User: The target is the ChsH2 rubredoxin-like zinc ribbon domain-containing protein from Pseudomonadota.

Target sequence: MTPDLTTLQPLRPTLYRLAADGRSLDFLFAQCPQCRQLSFPANAPGCMHCGHAIDASAQVAKPGGGTLLEYVTLHVPMVPGLSAPSIAGDIRIAEQVVEEGVIGVADESLLAPGMALRAVAVPLPSGEHYGCHFVPADAQGAAA

Starting minibinder: MTEITDEVVAEARRQLAEAGFPFDAETVREYLEYAFRPSPGSSARLLIRLLVKYFAGELFRLQR

Here is the predicted structure of the unmutated complex.
């Protein structure tokens, strides 16, 4: 039986939340009133690009994911709650925002630089939270 | 494929020391070689950044 993710809380509620489909994640950005670029996380004290102050009314939710830049297989458990081996990478999640993330595929052969990824919720061992993995954007219903 | 060269080890050592982890070169090489497998999808810059963030407790903001 597939867990109902809507009953869980986001591990990082200031960074993302479950999307309307109950499986994907929306990421929470702040749009700078001066330069109009997105900053992440949304609760930072100012724009990461130009330094202008940003208040809570500037928050914008966008579908999580983006463009895969680089990736590597980790052979030690560097990710909390995830055993080795695992795959991690840099993902451009907005025009000028790059984040490290866990990529929920079994093998690097499924990945290529420039590839589109989407963020999905994954239930965590606590039974109370979901976390974030990135998966190929063309993968139907795939869960990491 | 990304190779763990002396230049890569030296740069990783420098960045780790700046972050408060002054490991010697042999220790740094061991971490790099043990934790990662070189692949066409990665550069030395990525590997160094992941290792530094791991020790600094900053790795994977989305997971912490």
């Amino acid at each position: 039986m597939t867990p109902d993710l809507t009953t869980l809380q986001p591990l990082r509620p200031t960074l993302y939340r479950l999307a309307a489909d109950g499986r994907s994640l929306d990421f929470l950005f702040a749009q700078c009133p001066q330069c109009r670029q997105l900053s992440f996380p949304a609760n930072a004290p100012g724009c990461m690009h130009c330094g202008h102050a940003i208040d809570a009314s500037a928050q914008v939710a966008k579908p999580g994911g983006g463009t895969l830049l680089e990736y590597v297989t980790l052979h030690v458990p560097m990710v909390p709650g995830l055993s080795a081996p695992s795959i991690a990478g840099d993902i451009r999640i907005a025009e000028q925002v790059v984040e490290e993330g866990v990529i929920g595929v079994a093998d690097e052969s499924l990945l290529a630089p420039g590839m589109a990824l989407r963020a999905v919720a994954v239930p965590l061992p606590s039974g109370e939270h979901y976390g974030c993995h990135f998966v190929p954007a063309d993968a139907q219903g795939a869960a990491a | 494929m990304t190779e763990i060269t002396d230049e890569v080890v030296a740069e990783a050592r420098r960045q780790l020391a700046e972050a408060g982890f002054p490991f010697d070169a042999e220790t740094v090489r061991e971490y790099l070689e043990y934790a990662f497998r070189p692949s066409p999808g990665s550069s030395a810059r990525l590997l160094i950044r992941l290792l530094v963030k791991y020790f600094a407790g900053e790795l994977f903001r989305l997971q912490r």

Expert: All structures and binding effects here are computed predictions, not laboratory measurements.

User: What does S42I + S43N + L46N + Q63L do to the binder?

Expert: The modelled interface deteriorates sharply, with no reliable placement of the binder. Originally, loop residues S42 and S43 and helix residue L46 line the target's E70–V72 strand, while Q63 hydrogen-bonds to target C132. No single mutation can be blamed.

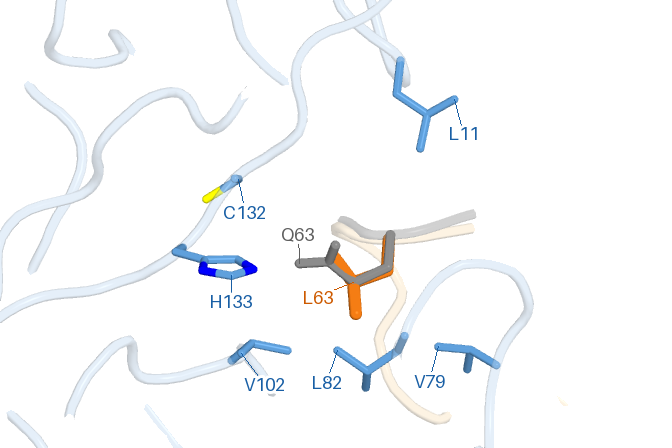
Q63L near target V79, V102 and C132, with the old side chain gray, the new one orange and target residues blue. Each close-up shows one of several predicted models, with close polar atoms joined by dashes; only those that persist from model to model count as bonds in the text.

User: And S42N alone?

Expert: Predicted binding is essentially unchanged, so the starting design remains the parent. Like serine, asparagine touches target V72 and hydrogen-bonds to the backbone of target Y71, which may explain the tolerance.

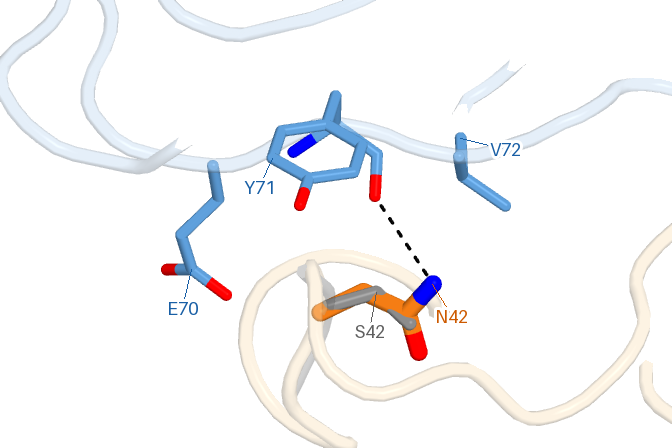
S42N beside target E70, Y71 and V72.

User: What about G41S, in the same loop?

Expert: It is predicted to strengthen binding and becomes the parent. Serine keeps glycine's backbone hydrogen bond with target Y71, and adds another hydrogen bond and packing against that residue, a plausible source of the gain. Binder F60 also reaches target L82 and V102, although S42 loses its backbone bond.

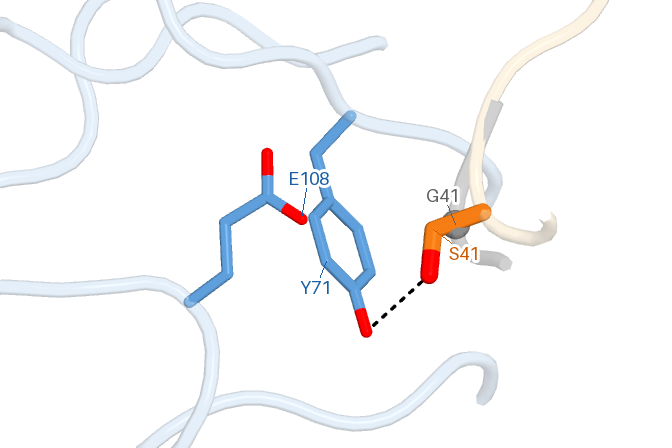
G41S with target Y71 and E108.

User: How does L50S fare?

Expert: The modelled interface deteriorates greatly. Leucine, in the third helix, rests against target E100, whereas serine makes no lasting contact. Binder R37 and S41 also lose backbone bonds to target T73 and Y71, suggesting that leucine's bulk helps seat the neighboring loop.

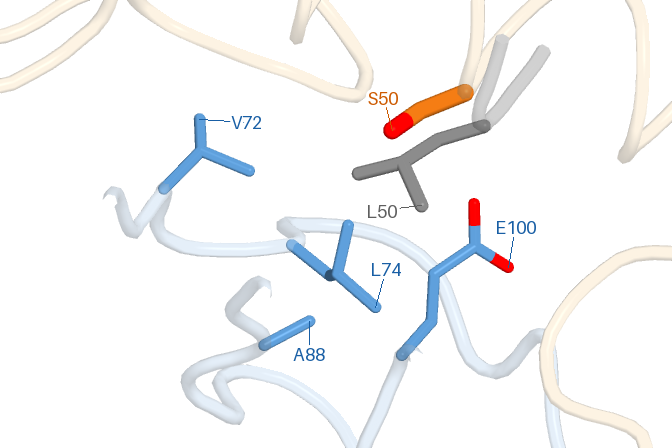
L50S near target V72, L74, A88 and E100.

User: What happens with S41N + L46P + E58V + L62F?

Expert: This design is predicted to weaken binding severely and has no dependable pose. The parent's L62, in the tail, nestles among target L15, Y16, F40 and F134. Phenylalanine might crowd that pocket, and proline could disrupt the third helix, but the effects cannot be separated.

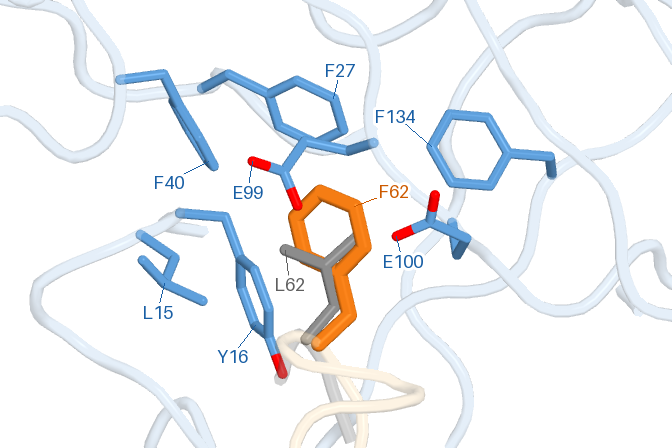
L62F among target L15, Y16, F27, F40 and F134.

User: And S42G?

Expert: The modelled interface deteriorates. Glycine gains a backbone bond with target Y71 but gives up serine's contact with target V72, while binder R37 and S41 lose their backbone bonds. In this parent, the extra flexibility may unsettle the loop.

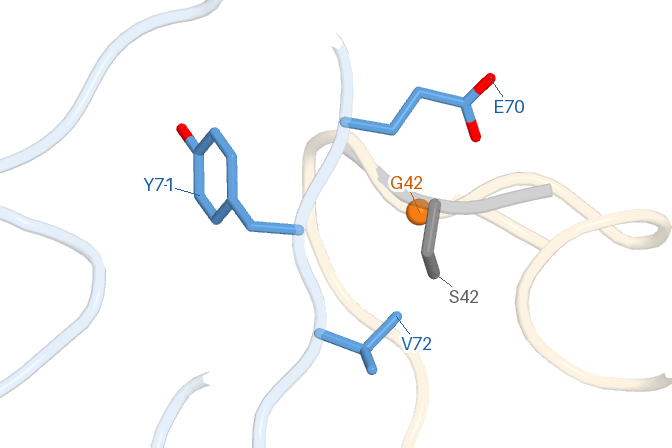
S42G beside target E70, Y71 and V72.

User: What comes of A35E + R45Y + R61W + L62V?

Expert: Predicted binding weakens drastically, and the binder's position becomes uncertain. Tryptophan cannot reproduce R61's salt bridge with target E99, and valine offers less bulk for L62's pocket. Either could contribute, as could the other mutations.

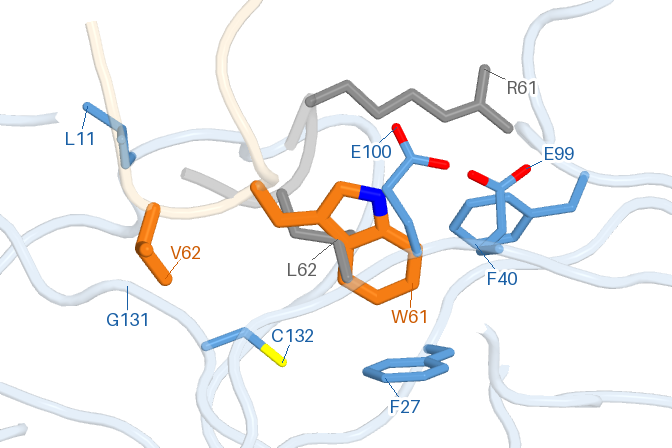
R61W and L62V near target F27, F40, E99 and C132.

User: How about Y34H + A35P + R61Q + L62H?

Expert: The modelled interface deteriorates badly, leaving no trustworthy pose. In the parent's second helix, Y34 touches target V76 and A35 shares a backbone bond with target H75. Proline may distort that helix end, while the tail loses a positive charge and a hydrophobic side chain.

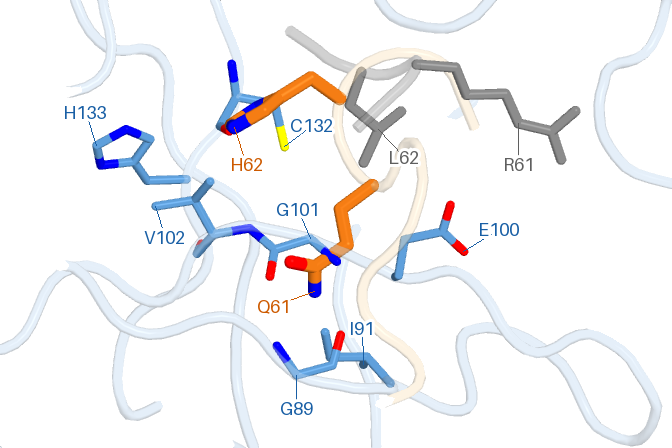
L62H and R61Q, laid onto the parent's pose, near target E100, V102 and C132.

User: What does R37Y + S41G + S42G + Q63D do?

Expert: It is predicted to weaken binding. R37's backbone bond with target T73 disappears, and tyrosine only grazes target H75. Residue 41 trades target Y71 for a bond to target E108, while D63 keeps the bond to target C132 but leaves target V102. New loop hydrogen bonds apparently do not compensate.

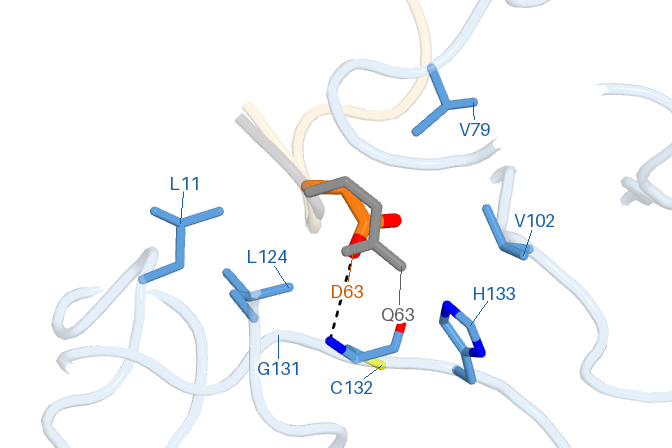
Q63D near target V79, V102 and C132.

User: And S43A + F60M?

Expert: Here the modelled interface deteriorates. Alanine touches target E70 but loses serine's hydrogen bonds to it. In the tail, methionine retains target V79, A88, G101 and V102 but misses L74, L82 and E100, so it may fill this largely hydrophobic pocket less well than phenylalanine. Both losses could matter.

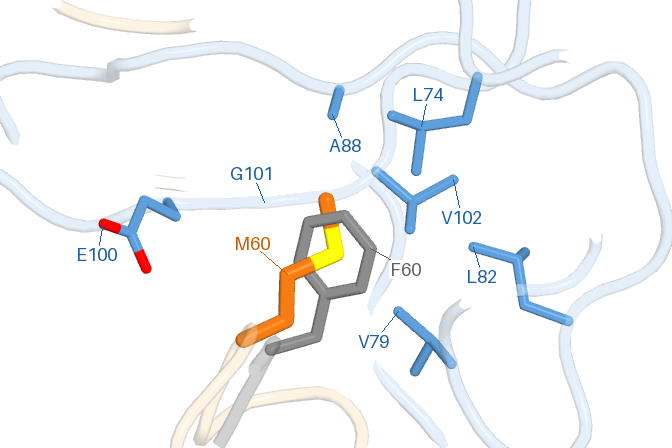
F60M among target L74, V79, L82, A88 and V102.

User: What about Y34F + L50P?

Expert: A large weakening of binding is predicted, with no credible pose. Phenylalanine keeps the ring that contacts target V76, so proline inside the third helix is the likelier cause. That fits the L50S result, though this pair cannot prove it.

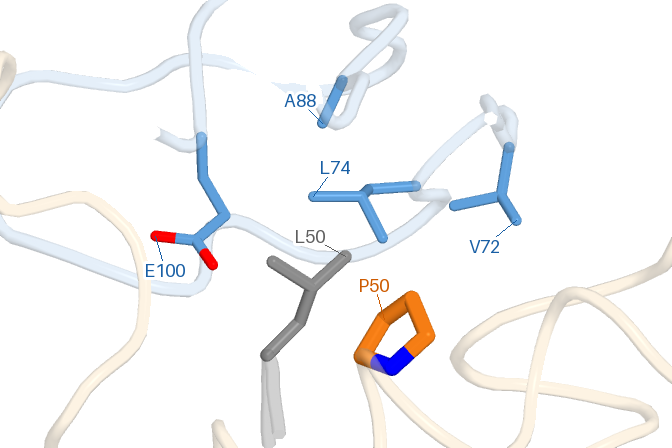
L50P near target V72, L74, A88 and E100.

User: How does R37P do?

Expert: The modelled interface deteriorates steeply. Proline still touches target H75, but arginine's packing and backbone bond with target T73 are gone. Proline has no backbone NH and restricts the loop's shape, which probably spoils this pairing. Binder F60 also loses target L82 and V102.

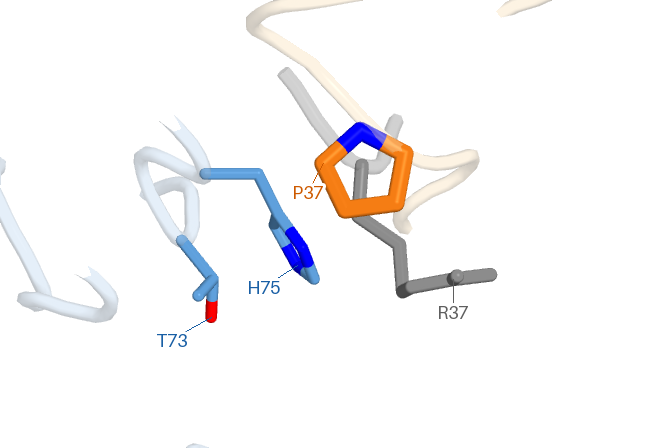
R37P beside target T73 and H75.

User: And R45M?

Expert: The modelled interface holds about steady, and the parent stays. Neither side chain makes a persistent target contact from this spot on the third helix, which probably explains the indifference.

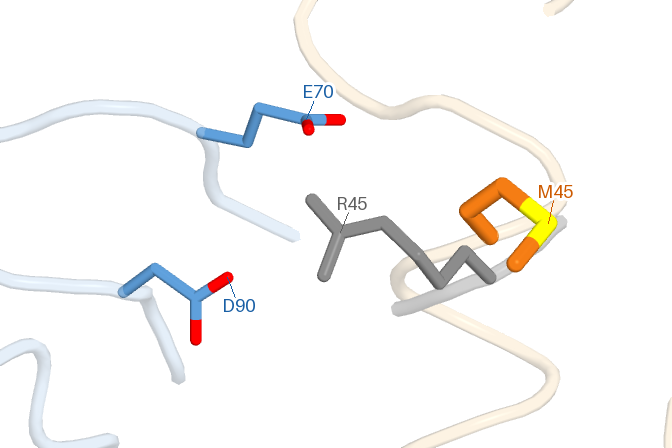
R45M near target E70 and D90.

User: What follows from K53R + R61E?

Expert: Predicted binding stays about level, so neither mutation is kept. R53 preserves lysine's salt bridge with target E100. Residue 61 gives up target E99 and F40 but forms a salt bridge with target R12. With both charges nearby, the target seems able to accommodate either sign.

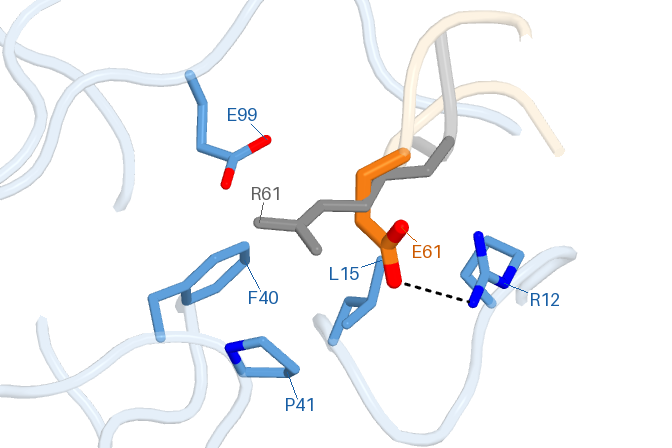
R61E with target R12, F40 and E99.

User: What about A35R + S41M?

Expert: The pair is predicted to weaken binding. Residue 35 loses its backbone bond with target H75, residue 41 loses its bonds with target Y71, and both long side chains merely brush the surface. Binder Y34, R37 and S43 shed contacts too, suggesting that the whole segment loosens.

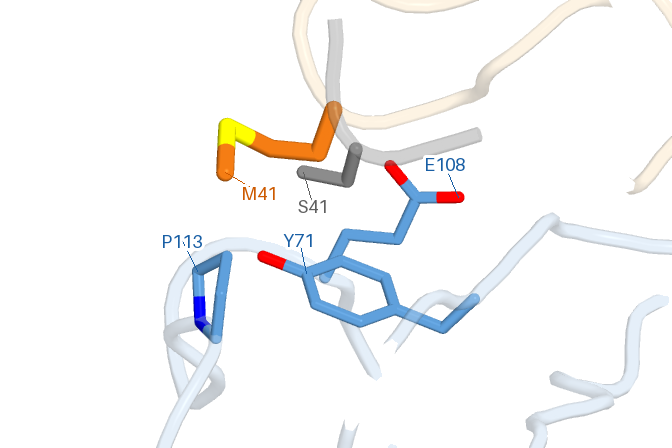
S41M near target Y71, E108 and P113.

User: And A35F + K53R?

Expert: The modelled interface improves, and this design becomes the parent. Phenylalanine keeps the backbone bond with target H75 and adds hydrophobic contact with target V76 and M78. R53 pairs with target E100 just as lysine does, so F35 is the likelier contributor, although no design isolates it.

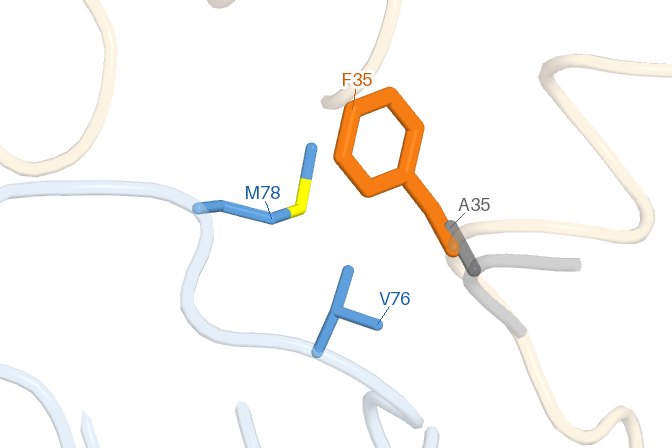
A35F beside target V76 and M78.

User: What does S42G + L47A + L59D + Q63F do?

Expert: This combination is predicted to strengthen binding and is carried forward. Glutamine's contacts with target V102 and C132 give way to phenylalanine lying among target V79, L82, A88, E100, G101 and V102, much of the pocket previously held by binder F60. Residue 59 exchanges target M78 and V79 for a salt bridge with target R12.

G42 and A47 only skim target V72, while binder S43 takes up backbone bonding with target Y71. The rearranged tail may drive the gain, but the mutations share the credit. S42G is unfavorable alone in an earlier parent, so its effect is either outweighed or dependent on context.

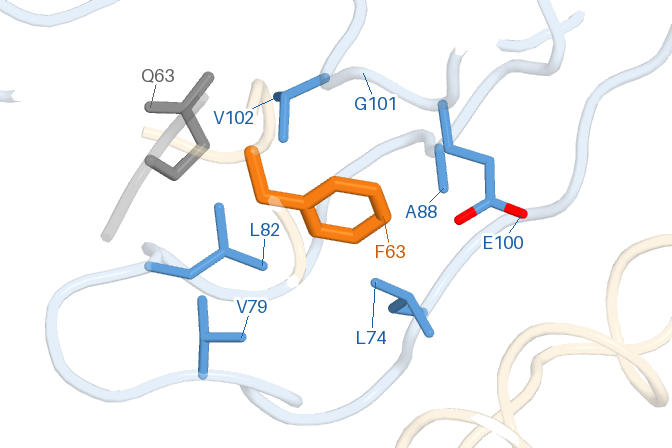
Q63F among target V79, L82, A88, G101 and V102.

User: Which design is best overall?

Expert: That one, whose predicted interface is confident and far better than the starting design's. It carries A35F + S41 in place of glycine, together with S42G + L47A + K53R + L59D + Q63F.

Final sequence: MTEITDEVVAEARRQLAEAGFPFDAETVREYLEYFFRPSPSGSARLAIRLLVRYFAGEDFRLFR

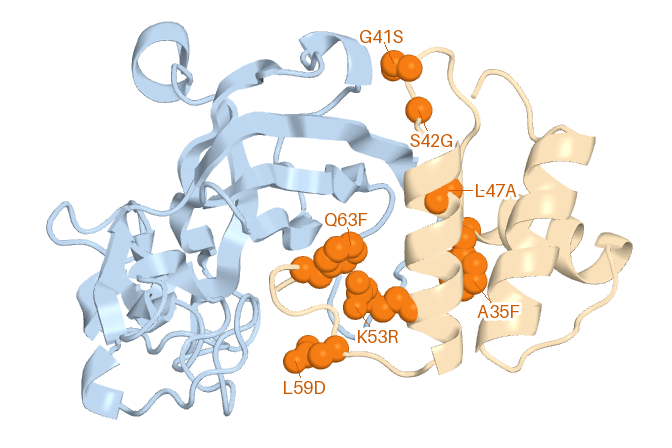
The final complex, with the target pale blue, the binder pale orange and side chains that differ from the start as orange spheres.

User: What does this target want from a binder?

Expert: The predictions favor backbone pairing with the target's Y71–H75 stretch through binder positions 35, 37 and 43, with a small hydrogen-bonding serine at 41. They favor aromatic side chains at 34–36, covering target V72, L74, V76 and M78, and leucine at 50.

In the tail, the best model places leucine at 62 against target L15, Y16, F40 and F134, and phenylalanines at 60 and 63 around target V79, with F63 reaching target V102. Arginines at 45, 49 and 53 meet the target's acidic E70, D90 and E100, while aspartate at 59 meets target R12. Earlier designs suggest some freedom of charge at 45 and 61.

The predictions argue against proline at 37 and serine at 50. More tentatively, since the evidence comes from combined mutations, they disfavor proline in the helices, long side chains at 41 and replacing L62.